Design review of a minibinder against a plant heme peroxidase family profile domain-containing protein

A lone tryptophan marks the site considered here, at the end of a helical stretch and just ahead of a loop of leucine, proline, alanine and arginine. The target is a plant heme peroxidase family profile domain-containing protein, possibly a single domain of it. All structures and binding outcomes below are computed, not measured.

Target sequence: MSVGGAGGDAGERYPPITIEAWARHGDAERIGAVGEALAVEAEQVRERLRFLNDDLAFVLRVLALTPGRRFVEQLLALSPQARHTRASDPRLLASLIAEAQSLDDALYVLRHAESDEHHLLRACLFHELLLRGADPGRLLHRATRRPDLLPFTWSPLAWLPARLSEMETELGAWLPSRGYRNSASGSVPAMMSPAPVDVAARRAAARHRVREATPAHLIELIGGPPADGRWGDHEVRVFETDEPVVPGDLPGVVTTLPMDCLRGLGGQDRFEGEMCTLDTVWLTLFMTASAGGFGTSGVHGAFGRLSAWRSLAGLCGADPTASAAEVEKLARACTWYRFEADAEWFHNDLADYGIVALSPDGRRVAVLAATTTD

Starting binder: MKELKKAVLKAIIEIVKEHGAAPLGEPADKILKVVLSDDDSEENEEKILKFIEFLKEKGFEEYLKN

Computed backbone of the complex, before any changes:
Amino acid sequence: MSVGGAGGDAGERYPPITIEAWARHGDAERIGAVGEALAVEAEQVRERLRFLNDDLAFVLRVLALTPGRRFVEQLLALSPQARHTRASDPRLLASLIAEAQSLDDALYVLRHAESDEHHLLRACLFHELLLRGADPGRLLHRATRRPDLLPFTWSPLAWLPARLSEMETELGAWLPSRGYRNSASGSVPAMMSPAPVDVAARRAAARHRVREATPAHLIELIGGPPADGRWGDHEVRVFETDEPVVPGDLPGVVTTLPMDCLRGLGGQDRFEGEMCTLDTVWLTLFMTASAGGFGTSGVHGAFGRLSAWRSLAGLCGADPTASAAEVEKLARACTWYRFEADAEWFHNDLADYGIVALSPDGRRVAVLAATTTD
Amino acid sequence: MKELKKAVLKAIIEIVKEHGAAPLGEPADKILKVVLSDDDSEENEEKILKFIEFLKEKGFEEYLKN
Repeated sequence: MSVGGAGGDAGERYPPITIEAWARHGDAERIGAVGEALAVEAEQVRERLRFLNDDLAFVLRVLALTPGRRFVEQLLALSPQARHTRASDPRLLASLIAEAQSLDDALYVLRHAESDEHHLLRACLFHELLLRGADPGRLLHRATRRPDLLPFTWSPLAWLPARLSEMETELGAWLPSRGYRNSASGSVPAMMSPAPVDVAARRAAARHRVREATPAHLIELIGGPPADGRWGDHEVRVFETDEPVVPGDLPGVVTTLPMDCLRGLGGQDRFEGEMCTLDTVWLTLFMTASAGGFGTSGVHGAFGRLSAWRSLAGLCGADPTASAAEVEKLARACTWYRFEADAEWFHNDLADYGIVALSPDGRRVAVLAATTTD
Repeated sequence: MKELKKAVLKAIIEIVKEHGAAPLGEPADKILKVVLSDDDSEENEEKILKFIEFLKEKGFEEYLKN
């Protein structure tokens, strides 16, 4: 049997089931050789990149998801050759490695991914392992022996803390479990104790006047998770109130806000929600960004972590220069509310939500509404 | 000089754990090379002392405590 190189008449495309069989039999080198041939061909024939990129992406996926030192060695040898194609997404590869490989083999990747092309892979893998409960002292100890890891200051991830904060509890089962060919959409936490709001009564009793104060940068910042997660639609609004809103009044105040997501919500339509913890808010934002919506993929754990933190910073009204510790402190002082509504804007497919932040002084109400589409 | 290097390295690690690497930036990249080296010259000691002042200016003096 011959494995064709650059796609001559001996250049075979191997079906996924064949590559998977090689993985089950521990034949990492054969899988790597196929990937290398694909990468060489992709370099030579730029006009045929789509199917070559798909095949190469599958090879990289199998190498990342198959436990074993030899598989990660083949992955490291192959990934620099694939760097100019969409097949080599370091965010995805880091997530797959962290999911499937032993901690020792994932640390091997951190230590031996030495080329400039691996910079983002290492940064993403660091955060993926952290999210899965790896000890930050162990991760950072190796990072400090590799100076380009500790000061990855030119990556957007440099802002993130190198340990999980209290609100970022170990995610465990929330992180997706993936196979060679399947990708599951992520989910957001469901409401625990939703309470209905009498929309007609609350609108009739409404006493607060609001002024919209939504600067463009907050739309991008707060809306990052549904944008990154490629959800179908989202809306970001920030309001200032003429009088302080007490937390108990927040559900009713929300039904009165001039938002597109609530347009057409009648007094008899279902609106329900619950006060929630900061931990639940962060998890909702993280899952929105990292796992993606129906039929899509998100930005995975590392950039999903960043997206969630940035959205939280905007929702709680943190100064643009605030550190993660300062953002969390302010966010813990806010009142948090989640809601769902039977309005036409919400598609009611897989996941819909509104997240509301009320400032400690009761005068700022920030809202993120998101809906999946199919 | 070893104690000073240990204190600065420990401070960097704890700051990165809590705040990330961004607040430290390029100065941390440069000082890590000095702190991890065996070179105890007067020039390198001066660089370390300047970095300690940088940490104080950034509000990270608490990380320099023994």

The binder has 66 residues, so all higher residue numbers belong to the target. The starting design has no reliably modelled position on the target.

1. The sequence containing Ile13Val and Lys17Tyr in helix 1, with Glu26Asp and Leu32Pro in helix 2, is predicted to bind more loosely than the start. Neither design docks convincingly, so contacts cannot explain the difference. Proline may disrupt helix 2, but its effect is not isolated.

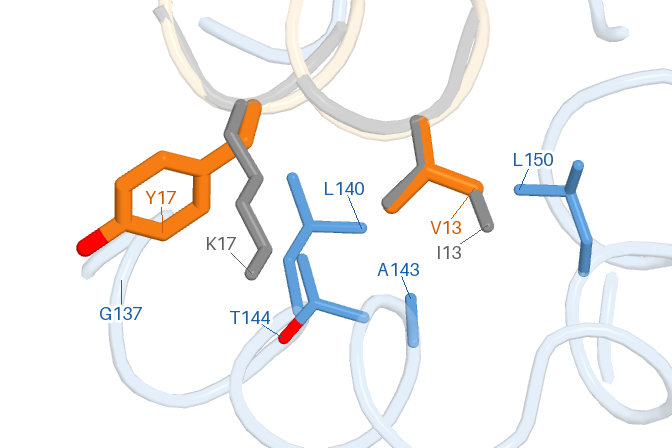
Lys17Tyr and Ile13Val, superimposed near target Gly137, Leu140 and Thr144, with old side chains gray, new ones orange and target residues blue. Here and below, any dashes link polar atoms that lie close in one sampled model; some don't hold up in repeat predictions, and the text doesn't count them.

2. Lys17Glu, Glu18Ala, Ala22Ile and Asp29Asn: predicted binding deteriorates versus the start. These substitutions rearrange charge on the first two helices and put a larger hydrophobic residue in the loop between them. Again there is no dependable interface to interpret.

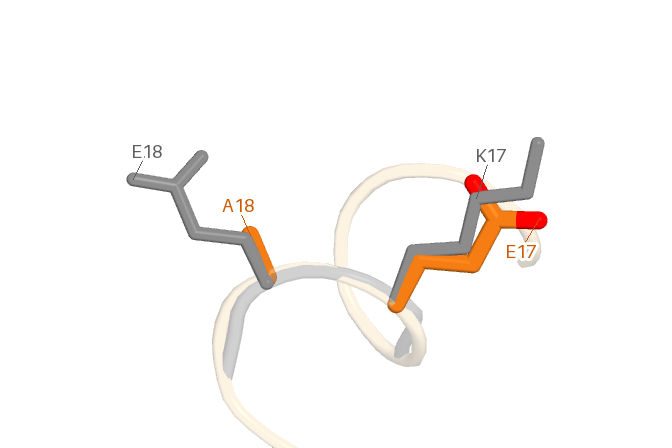
Lys17Glu and Glu18Ala in overlay, with no target residue close enough to draw.

3. Against the target, Ile12Tyr makes for a worse predicted binder. A large aromatic replaces a branched aliphatic side chain in helix 1, but placement stays uncertain and the cause is unknown. The start remains the best design so far.

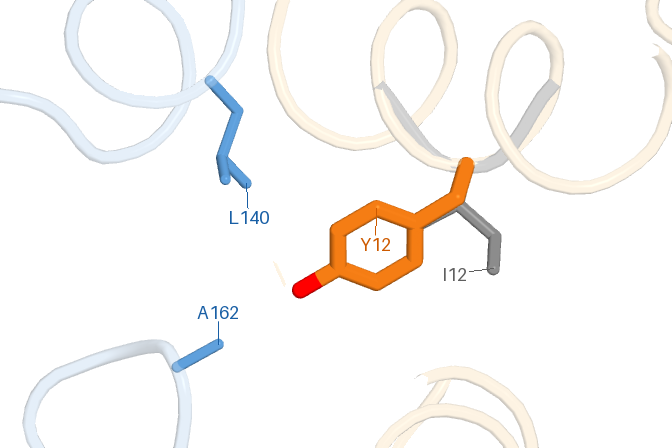
Ile12Tyr in overlay, with target Leu140 and Ala162.

4. Provided Glu18Asp and Ala22Gln are present, the binder's hold on the target is expected to tighten. A defined interface now appears. Asp18, in helix 1, forms a salt bridge with target Arg163. Gln22, in the loop, lies against target Ala158 and Trp159 and makes a backbone-to-backbone hydrogen bond with Ala158. Charge pairing and the larger loop side chain plausibly help seat the binder, though neither can be credited alone. Both substitutions are carried forward.

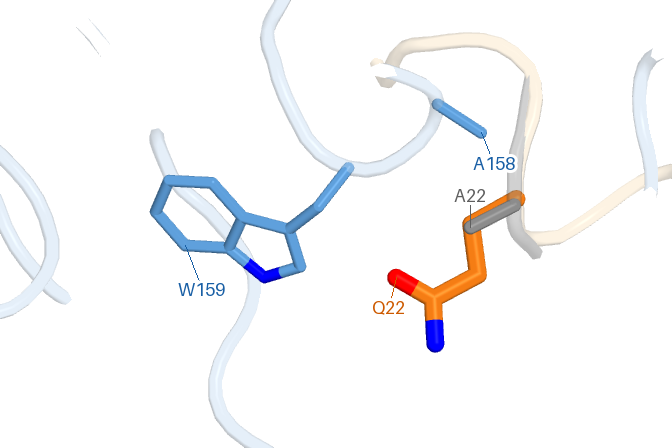
Ala22Gln beside target Ala158 and Trp159.

5. With Ile12Val, Lys17Phe, Gly20Asp and Asp29Asn, the binder is predicted to bind far less avidly than variant 4. Beforehand, Lys17 rests on target Pro136, Leu140 and Arg163, and its backbone bonds to that of Ala162. Gly20 skims target residues 158 to 161, Asp29 lies against Phe152, and Ile12 grazes that ring. Afterwards no reliable placement remains. Crowding at position 20 is one possible cause, and the whole set is dropped.

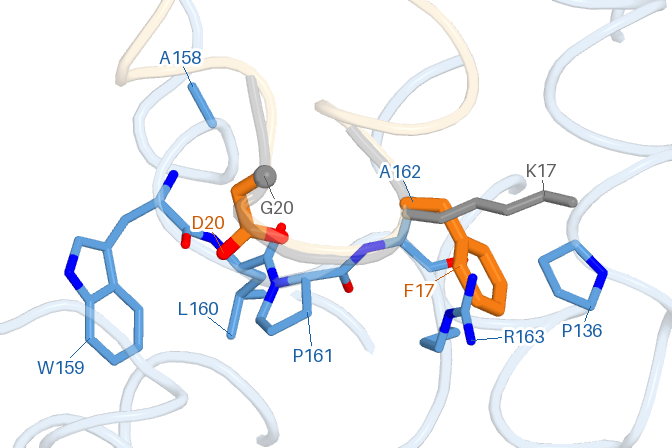
Lys17Phe and Gly20Asp in overlay, with target Pro136 and Ala158 through Arg163.

6. The modelled interface after Gly20Leu alone is far less stable than that of variant 4. Glycine makes glancing contact with target Ala158, Trp159, Leu160 and Pro161, whereas the leucine variant has no settled position. The binder's loop probably needs glycine's small size or backbone freedom here, which would also fit the result with Asp20. Gly20 stays.

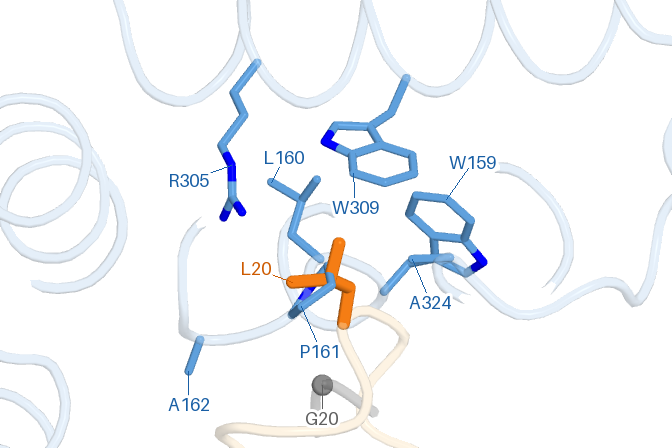
Gly20Leu in overlay, with target residues including Trp159, Leu160, Pro161 and Ala162.

7. The sequence containing Leu36His is predicted to bind more tightly than variant 4. From helix 2, leucine leans on target Arg145 and Pro147. Histidine keeps the Arg145 contact, trades Pro147 for Thr144, and hydrogen-bonds to the Thr144 backbone. Its ring seems to suit this spot by supplying a polar group while still reaching Arg145. His36 is carried forward.

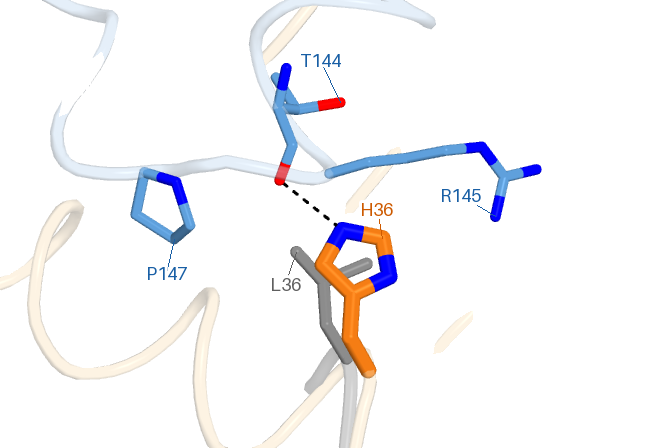
Leu36His with target Thr144, Arg145 and Pro147.

8. Ile15Thr: computed binding deteriorates versus variant 7, the best design so far. Neither residue makes lasting contact with the target, so the interface offers no explanation. A smaller, more polar side chain may weaken helix 1 or its packing within the binder. Ile15 stays.

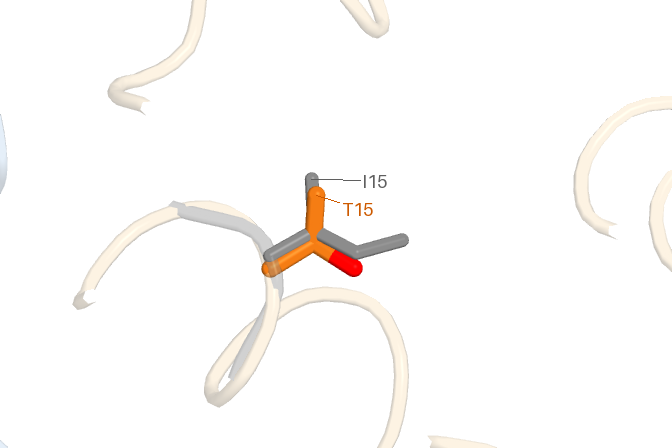
Ile15Thr, with no target residue within drawing range.

9. Against the target, combining Gln22Trp, Glu26Asp, Lys33Gln and His36Phe makes for a far worse predicted binder than variant 7. Glu26 has no persistent contact and Lys33 only brushes target Pro147, but Gln22 and His36 both sit in the interface. The variant no longer docks convincingly. Phenylalanine cannot make histidine's hydrogen bond, and tryptophan may crowd target Ala158 and Trp159, though the blame cannot be apportioned. None is kept.

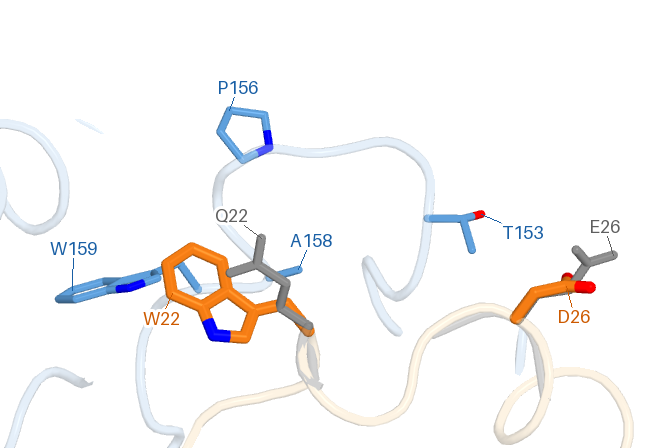
Gln22Trp and Glu26Asp in overlay, with target Thr153, Pro156, Ala158 and Trp159.

10. Provided Ile12Val, Lys17Met, Asp29Val and Lys30Glu are present, the binder's hold is expected to tighten relative to variant 7. Met17 preserves lysine's packing against target Pro136, Leu140 and Arg163 and its backbone hydrogen bonds with Ala162 and Arg163, while removing a positive charge beside that arginine. Val29 settles against target Pro147, which aspartate only grazed. Positions 12 and 30 have no lasting target contact before or after, and His36 loses its packing against Thr144. Relief of repulsion by a flexible nonpolar side chain and a better match to proline are plausible reasons, but neither is isolated. All four substitutions are carried forward.

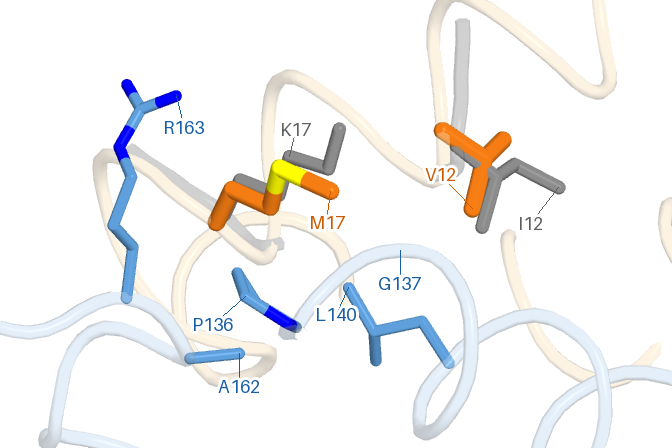
Lys17Met and Ile12Val with target Pro136, Gly137, Leu140, Ala162 and Arg163.

11. With Ile31Val, the binder is predicted to bind about as avidly as variant 10. This helix 2 position stays out of the interface with either residue. Binder Leu9 and His36 gain packing against target Thr144, without evident benefit. Ile31 is retained.

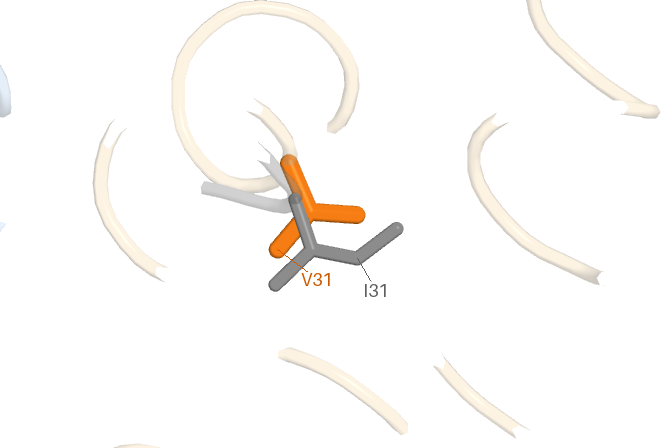
Ile31Val, with no target residue near enough to show.

12. The modelled interface after Glu62Lys is about as stable as before. The charge reversal lies in helix 4, where neither side chain engages the target, which probably explains the tolerance. His36 again picks up packing against target Thr144, but variant 10 remains the best design so far.

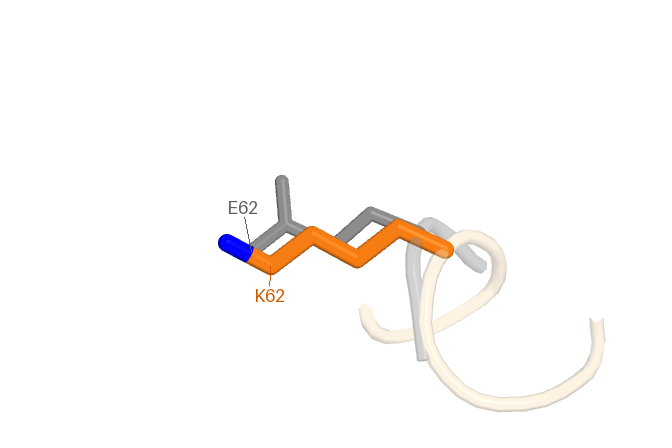
Glu62Lys, with no target residue close enough to draw.

13. The sequence containing Leu9Asn and His36Asn is predicted to bind more loosely than variant 10. Position 9, in helix 1, only brushes target Thr144 either way. Asn36 keeps the hydrogen bond to the Thr144 backbone but rests on Thr144 instead of Arg145. Elsewhere, binder Ile13 loses its packing against target Leu140, as does Leu32 against Thr144. The hydrogen bond apparently cannot make up for the lost packing, though either substitution could be responsible. Both are dropped.

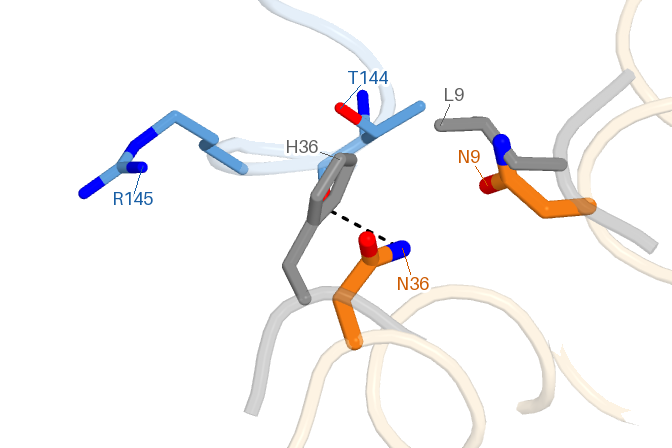
His36Asn and Leu9Asn with target Thr144 and Arg145.

14. Asp18Gln: predicted binding deteriorates versus variant 10. The salt bridge with target Arg163 gives way to faint contact with Pro161 and Arg163. Because this substitution comes alone, it supports the inference that the charge pair matters. The starting design has glutamate here, so aspartate's shorter reach may also count, but that is not tested separately. Asp18 stays.

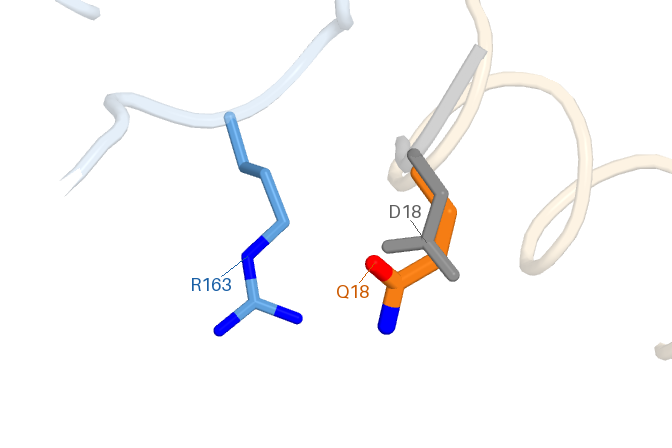
Asp18Gln beside target Arg163.

15. Against the target, combining Ile13Val, Met17Gln, Asp18Ala and Lys33Phe makes for a far worse predicted binder than variant 10. The substitutions shorten a side chain that rests on target Leu140, put a polar one by Pro136 and Leu140, remove the acidic partner of Arg163, and add bulk near Pro147. No reliable placement survives. Several helix 1 contacts probably weaken together, and none of the substitutions is kept.

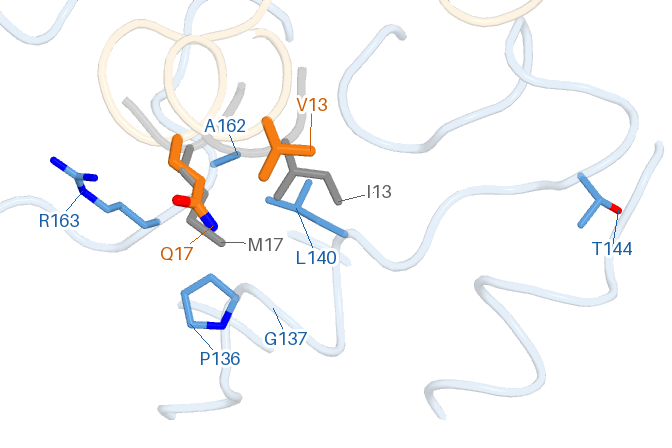
Met17Gln and Ile13Val in overlay, with target residues including Pro136, Leu140, Thr144 and Arg163.

Variant 10 is the best design overall, with a confidently modelled interface and far better predicted binding than the start. It carries Ile12Val, Lys17Met, Glu18Asp, Ala22Gln, Asp29Val, Lys30Glu and Leu36His.

Final binder: MKELKKAVLKAVIEIVMDHGAQPLGEPAVEILKVVHSDDDSEENEEKILKFIEFLKEKGFEEYLKN

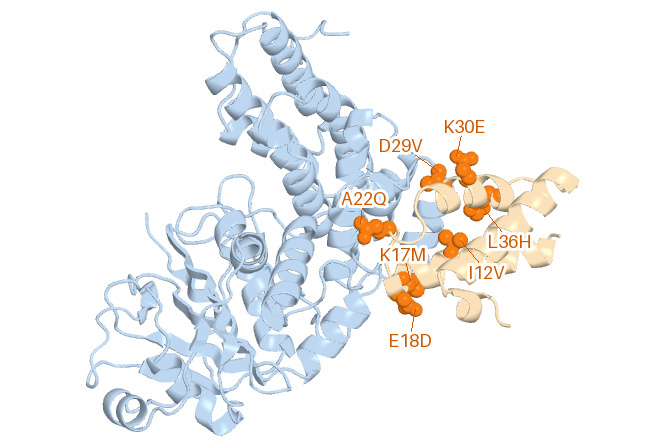
The whole final complex, with the target pale blue, the binder pale orange and side chains that differ from the start as orange spheres.

The predictions favor an interface built from the binder's first two helices and the loop between them. On helix 1, they favor nonpolar Ile13, Val16 and Met17 over target Leu140, with Met17 also reaching Pro136 and Arg163, and acidic Asp18 pairing with Arg163. The backbones of Val16 and Met17 hydrogen-bond to the target's loop. In the binder's loop, they favor glycine at 20, small Ala21 against target Phe152, and Gln22 against Ala158 and Trp159, with the backbones of both 21 and 22 bonded to Ala158. On helix 2, they favor aliphatic Val29 and Leu32 against target Pro147, and a histidine at 36 that both bonds to the Thr144 backbone and lies against Arg145.

Single substitutions argue against bulk at binder position 20, loss of the charge at 18, and threonine at 15. Aromatic residues at 17 and 22, proline at 32, and phenylalanine or asparagine at 36 appear only in combinations predicted to bind worse, so the case for avoiding them is less certain.